The target is a bacterial nucleoid-associated protein.

Target sequence: MANMFEMLKQAGQIKKQAGRFQKVLASKICEVSSPDGKISIKVNGKMELLGIDISPDLLLPENKTKLEKMLLHTWQLAQKEIEKIIQEETKNILGDFGNLPF

Starting minibinder sequence: VSEELRERIRQLREFRRLFMQIARNFWEFLRARRDGRDDHEEPEDEAYVIDALYEMMEILFIFNRFLMRRIIREAERRRRRRA

Predicted starting complex, target first:
Amino acid sequence: MANMFEMLKQAGQIKKQAGRFQKVLASKICEVSSPDGKISIKVNGKMELLGIDISPDLLLPENKTKLEKMLLHTWQLAQKEIEKIIQEETKNILGDFGNLPF
Amino acid sequence: VSEELRERIRQLREFRRLFMQIARNFWEFLRARRDGRDDHEEPEDEAYVIDALYEMMEILFIFNRFLMRRIIREAERRRRRRA
């Protein structure tokens, strides 16, 4: 049975390792472009959108549907890249939490 | 499912087990205090532990979000091969 002192120790260790994990994810930045290169999306491992770059020739009214379709596609490509980043970091976080006393 | 995906599911299951263990111990501690066994703990200490549990929940959410998408994609890929 744990007392409050032991619970506070565990909480501190959890906060430290969770914070390190989230900082690592935030530091992993990927930039993904559409196949024609006219759309670029920059995201981090926390799926925070850091930037969007759209070629001006897609900003014409006749390109509305193309722009929407390419944005969705580029976002899906970014999600696949972020999945790889999360897969690589999973082992580190499980190891850190597995050392907690109980 | 692929061996890589099985390993991710195993890792998620291990992390969930750890979370549940810590949450149960904290719950039992709170119950014992409510019964008058220990009246000297500060509310800030309880909040600190609860916040750590929330941080573990955020990590579980991240794993589940991306792992579930992977499982669904793998199932769809297998259905297409059978057709």

All structures here are computer models, and every binding outcome is predicted from them rather than measured.

Variant 1 makes two replacements in the starting binder, p.Leu18Met and p.Ala52Lys, and ranks far worse. In the template, the best design so far, Leu18 on helix 1 rests against target Phe97, while Ala52 on helix 2 fits among target Ala11, Ile14 and Lys15. The variant has no reliable docked position. A long cation may crowd Ala52's site and repel target Lys15.

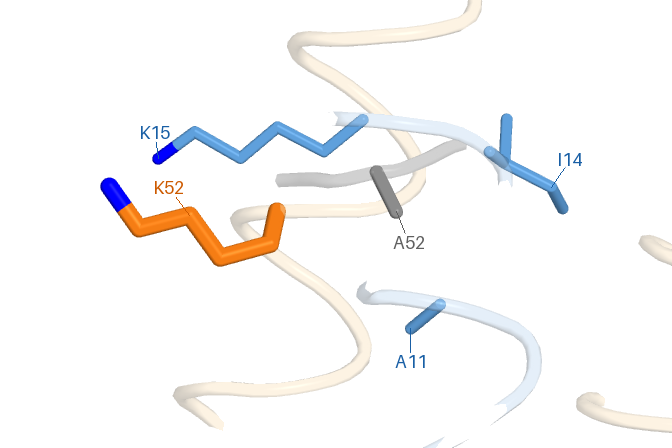
Replacement p.Ala52Lys beside target Ala11, Ile14 and Lys15, with the old side chain gray, the new one orange and target residues blue. Each close-up shows one of several predicted models, with close polar atoms joined by dashes; the text goes by what most predictions agree on, which may be fewer bonds.

Variant 2 combines p.Gln11Asn, p.Glu14Arg, p.Phe15Trp and p.Glu46Pro. The modelled interaction gets much weaker, and the placement becomes uncertain. The template's Gln11 and Phe15 both meet target Leu94, and Phe15 also reaches target Phe97; its two glutamates only graze the target. Tryptophan may be too bulky here, and proline could disrupt helix 2.

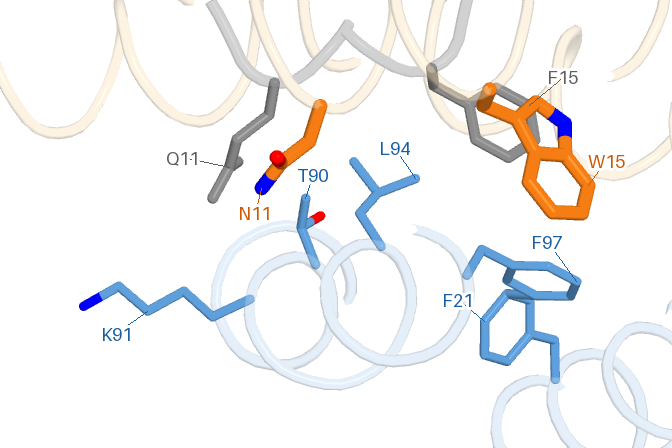
Replacements p.Phe15Trp and p.Gln11Asn near target Phe21, Thr90, Lys91, Leu94 and Phe97.

With p.Glu41Tyr, p.Ile59Ala and p.Phe66Asp, variant 3 ranks far worse and docks ambiguously. The template's loop residue Glu41 touches target Met4, its Ile59 contacts target Ala18, Phe21 and Phe97, and its Phe66 covers target Met47, Glu83 and Ile86. Alanine probably leaves a hydrophobic site underfilled, while aspartate brings negative charge toward target Glu83.

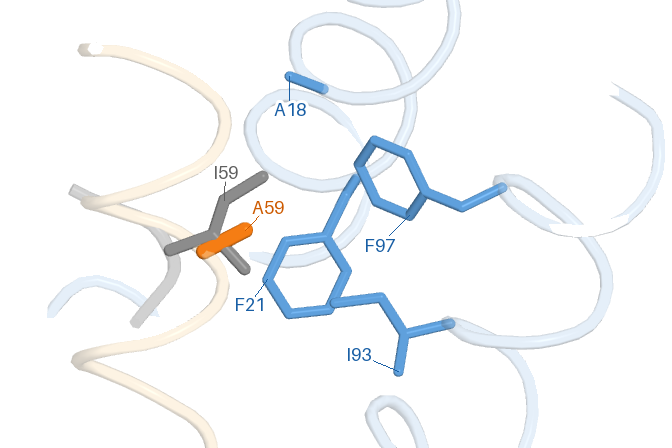
Replacement p.Ile59Ala among target Ala18, Phe21, Ile93 and Phe97.

Variant 4 carries p.Arg8Leu, p.Val49Ile and p.Ala52Glu, and its modelled interaction is much weaker. No dependable complex emerges. The template's Arg8 only brushes target Gln87, but its Val49 lies against target Met7, Leu8 and Ala11, beside the Ala52 site. Glutamate could in principle pair with target Lys15, so the failure of both charges at binder position 52 suggests limited room, although neither was tried alone.

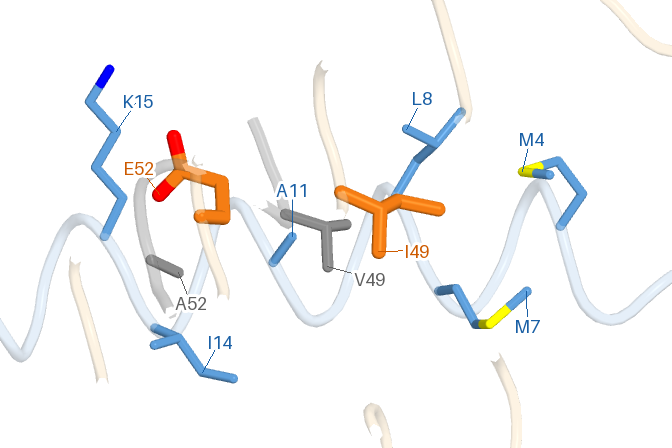
Replacements p.Val49Ile and p.Ala52Glu facing target Met4, Met7, Leu8, Ala11, Ile14 and Lys15.

Variant 5 introduces p.Arg8Glu and p.Gly36Arg and ranks better. Binder Glu8 now settles against target Gln87, and binder Glu4 gains a hydrogen bond to that same glutamine, whose amide suits a carboxylate partner. Binder position 36 makes no lasting contact before or after, though replacing glycine may steady helix 1. Both replacements enter the template.

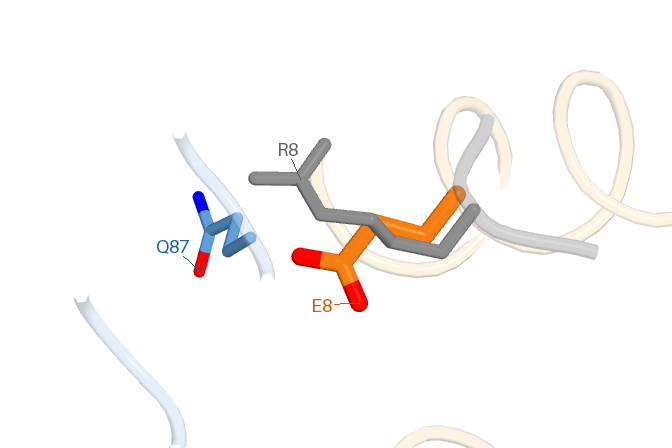
Replacement p.Arg8Glu next to target Gln87.

In variant 6, p.Gln11Asn, p.Asn25Leu and p.Val49Met weaken the modelled interaction. Binder Asn11 touches target Thr90 as well as Leu94, and binder Leu25 reaches target Met7 and Gln10. However, binder Met49 and Phe26 both lose target Met7, and binder Phe15 trades target Phe97 for Ile93. The new contacts apparently do not repay the disturbed packing, and the template stays.

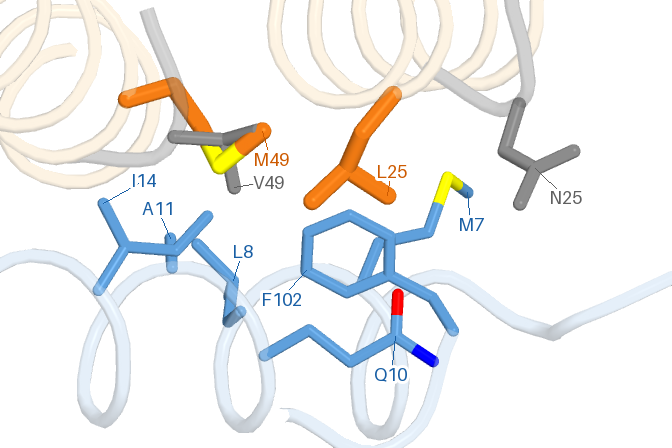
Replacements p.Val49Met and p.Asn25Leu near target Met7, Leu8, Gln10, Ala11, Ile14 and Phe102.

Variant 7 pairs p.Phe66Lys with p.Arg69Lys and ranks worse, with no trustworthy binding geometry. The template's Phe66 lies on target Met47, Ile82, Glu83 and Ile86, whereas its Arg69 only skims target Gln79 and Glu83. Lysine could complement that glutamate, but the mostly hydrophobic patch under binder position 66 probably suits a charge poorly.

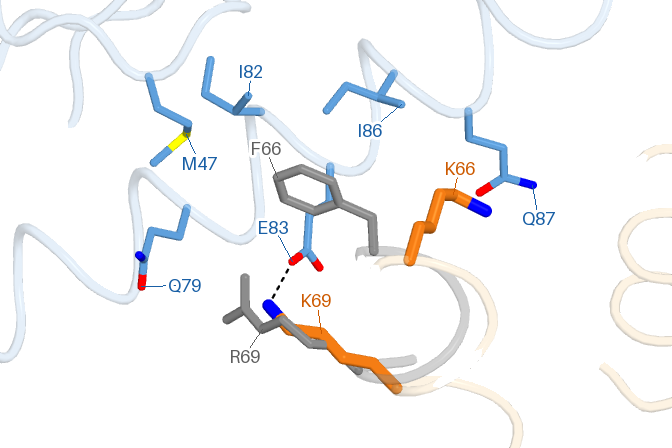
Replacements p.Phe66Lys and p.Arg69Lys beside target Met47, Gln79, Ile82, Glu83, Ile86 and Gln87.

Variant 8 brings together p.Gln21Glu, p.Ile22Lys, p.Glu58Arg and p.Phe66Trp. It ranks far worse and cannot be placed with confidence. The template's Gln21 and Glu58 are marginal to the interface, but its Ile22 contacts target Ile14 and Phe102. Lysine would put a charge between those nonpolar groups, and tryptophan may overfill the site at target Ile86.

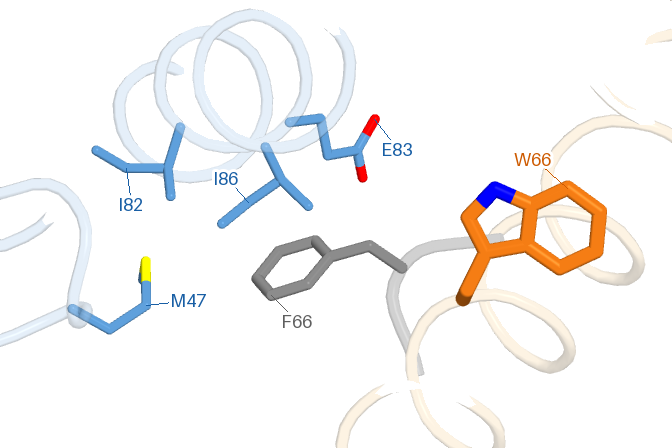
Replacement p.Phe66Trp, overlaid on the template's pose, with target Met47, Ile82, Glu83 and Ile86.

The replacements p.Glu14Leu, p.Phe15Leu and p.Phe61Gly make the modelled interaction of variant 9 much stronger. Binder Leu14 just reaches target Leu94, where the glutamate had no stable contact. Binder Leu15 sits on target Ile93 and Leu94, while binder Phe19 takes up target Phe97. Binder Phe26 also gains target Gln10 and Ala11, although binder Ile22 loses target Ile14.

The leucines plausibly let helix 1 fit this hydrophobic surface better. Binder position 61 stays off the interface, so contacts cannot explain any effect of the glycine. All three replacements are carried forward.

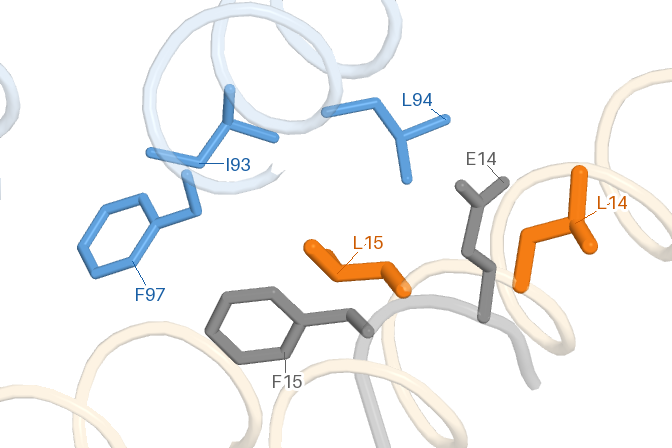
Replacements p.Phe15Leu and p.Glu14Leu facing target Ile93, Leu94 and Phe97.

Variant 10, with p.Leu12Lys and p.Phe66Val, ranks worse. Binder Lys12 forms a new hydrogen bond to target Gln87, and binder Arg69 gains a salt bridge to target Glu83. The smaller binder Val66 keeps target Glu83 and Ile86 and adds Gln87, but gives up Met47 and Ile82. Lost nonpolar packing may outweigh the polar gains, or losing Leu12 may unsettle the binder itself.

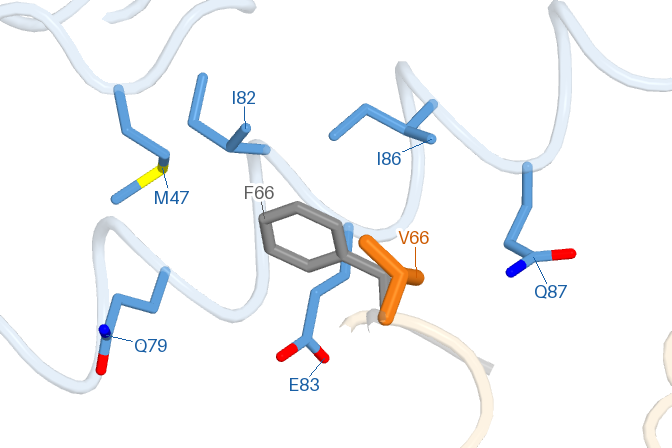
Replacement p.Phe66Val near target Met47, Gln79, Ile82, Glu83, Ile86 and Gln87.

Variant 11 makes p.Ile22Asn and p.Arg33Gln, and the modelled interaction weakens sharply. Binder Asn22 still meets target Phe102, but a polar amide is probably a poorer partner than isoleucine for that ring. Binder Gln33 scarcely reaches target Met4, which the longer arginine lay against. Farther away, binder Phe63 loses target Glu89, and binder Arg73 loses target Lys80.

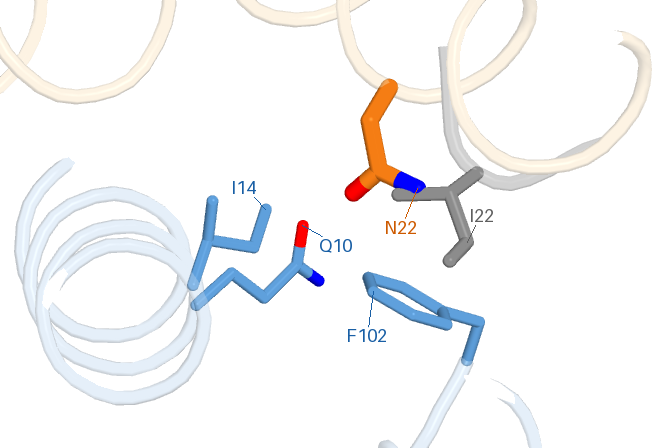
Replacement p.Ile22Asn with target Gln10, Ile14 and Phe102.

Carrying p.Ala52Ser and p.Phe63Trp, variant 12 ranks far worse and has no well-defined docking. The template's Phe63 is surrounded by target Phe21, Ile86, Glu89, Thr90 and Ile93, so a larger ring may not fit. Serine adds little bulk at binder position 52, but its hydroxyl may be unwelcome beside target Ala11 and Ile14.

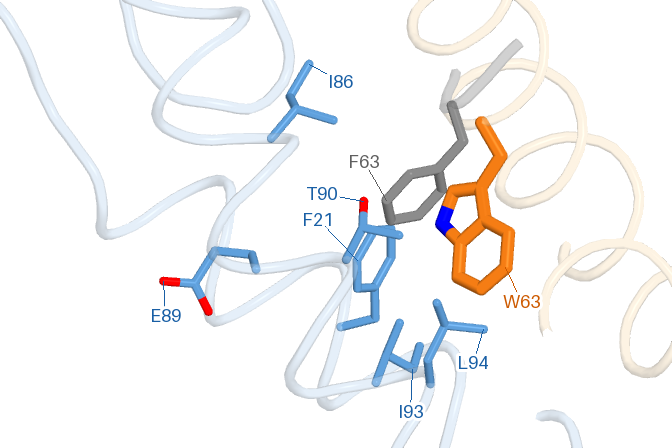
Replacement p.Phe63Trp among target Phe21, Ile86, Glu89, Thr90, Ile93 and Leu94.

Variant 13 contains p.Asp45Ala, p.Tyr48Glu, p.Glu58Ser and p.Arg70Gln. Its modelled interaction is far weaker, and its position on the target is unresolved. The template's Asp45 touches target Met4 and Leu8, and its Tyr48 spreads across target Leu8, Ala11, Gly12 and Lys15; its Glu58 and Arg70 make only glancing contact. Glycine leaves a flat space on a helix that suits a ring, so removing the tyrosine is a likely cost.

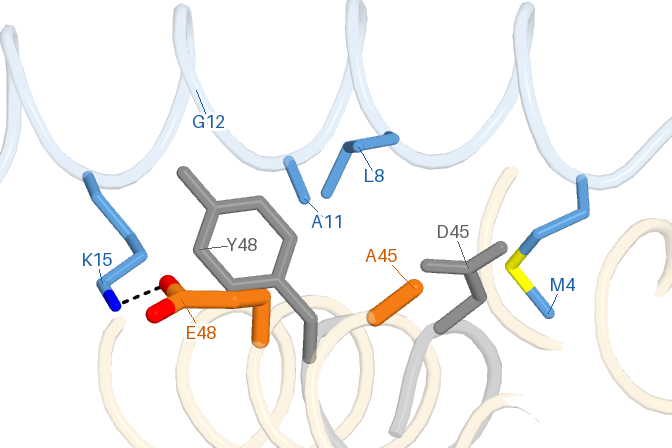
Replacements p.Tyr48Glu and p.Asp45Ala along target Met4, Leu8, Ala11, Gly12 and Lys15.

Variant 14 combines p.Asp51Tyr, p.Ala52Ile, p.Glu55Trp and p.Ile59Trp, and ranks far worse, without a credible bound arrangement. The template's Asp51 and Glu55 both form salt bridges with target Lys15, and both are removed. Added bulk may also hold the helices apart where binder Ala52 and Ile59 fit closely against target Ala11 and Ala18.

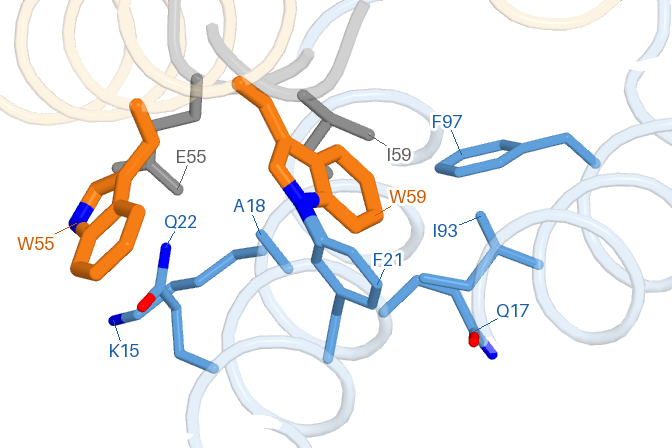
Replacements p.Ile59Trp and p.Glu55Trp near target Lys15, Gln17, Ala18, Phe21, Gln22, Ile93 and Phe97.

With p.Glu41Met, p.Asp45Ala and p.Ala52Val, the modelled interaction of variant 15 becomes much weaker. Binder Met41 gains target Met4 and Met7, but binder Ala45 loses target Met4. Binder Val52 keeps target Ala11 and Lys15 yet loses Ile14 despite being larger, and contacts shift along binder helix 1. Even modest branching at position 52 may therefore displace the binder, though the valine's effect is not isolated.

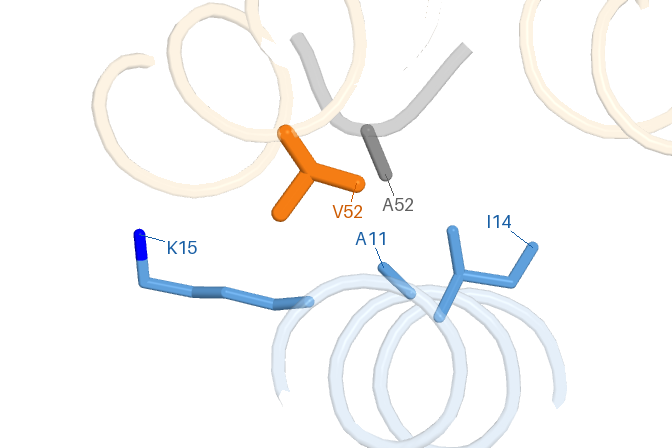
Replacement p.Ala52Val against target Ala11, Ile14 and Lys15.

Variant 16 carries p.Gln11Leu, p.Glu55Leu, p.Met56Leu and p.Phe66Val, and ranks better. Binder Leu11 adds target Ile93 to the glutamine's contacts with Thr90 and Leu94. Binder Leu55 exchanges a salt bridge for packing against target Lys15 and Ala18, and binder Leu56 keeps target Ile14 and Phe97. Binder Val66 retains only target Ile86. On helix 1, binder Leu14 gains target Phe97, while binder Leu15 leaves target Ile93 and Leu94.

Better hydrophobic coverage is a plausible explanation. Val66 also appeared in variant 10, so it may be tolerated rather than helpful. All four replacements join the template.

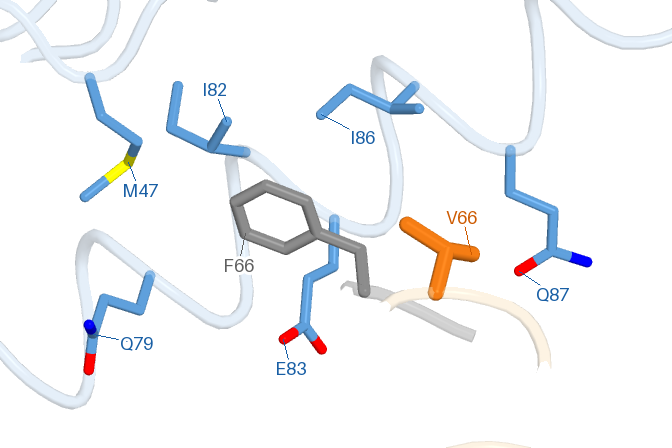
Replacement p.Phe66Val beside target Met47, Gln79, Ile82, Glu83, Ile86 and Gln87.

Variant 17 has p.Ile22Asn and p.Ile62Leu and ranks far worse. Binder Leu62 keeps target Ile86 and adds Met47, but binder Asn22 shifts from target Phe102 to Gln10. Binder Arg17 loses its hydrogen bond to the backbone of target Phe102, and binder Phe63 loses target Thr90. Together with variants 8 and 11, this suggests that binder position 22 needs a hydrophobic side chain.

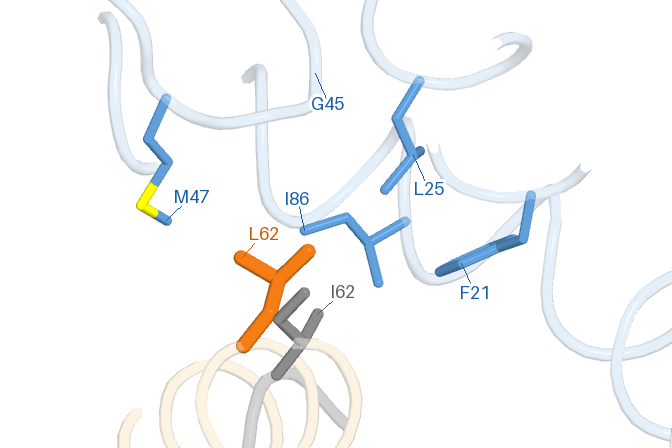
Replacement p.Ile62Leu near target Phe21, Leu25, Gly45, Met47 and Ile86.

The best design overall is variant 16, which also carries the replacements of variants 5 and 9. It ranks far better than the starting binder, and its interface is predicted with confidence.

Final sequence: VSEELREEIRLLRLLRRLFMQIARNFWEFLRARRDRRDDHEEPEDEAYVIDALYLLMEILGIFNRVLMRRIIREAERRRRRRA

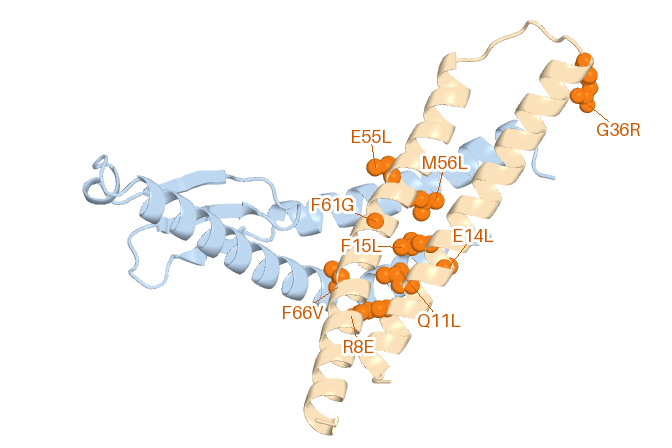
The whole final complex, with the target pale blue, the binder pale orange and side chains that differ from the start as orange spheres.

Because replacements always came in groups, preferences at single positions remain inferences. On binder helix 1, the predictions favor leucines at 11, 14, 15 and 18, covering target Ile93, Leu94 and Phe97, and a hydrophobic Ile22 against target Phe102. On binder helix 2, they favor Tyr48 across target Gly12, a small Ala52 against target Ala11 and Ile14, and medium aliphatic side chains at 55, 56 and 59. Binder Phe63 fills the site by target Phe21, Ile86 and Ile93, and position 66 accepts phenylalanine or valine over target Ile86.

Polar partners suit the edges, where binder Asp51 pairs with target Lys15, binder Arg69 with target Glu83, and binder Arg70 with target Gln87. The predictions argue against enlarging binder position 52, shrinking 59 to alanine, making 22 polar, charging 66, or putting tryptophan into the closely packed sites.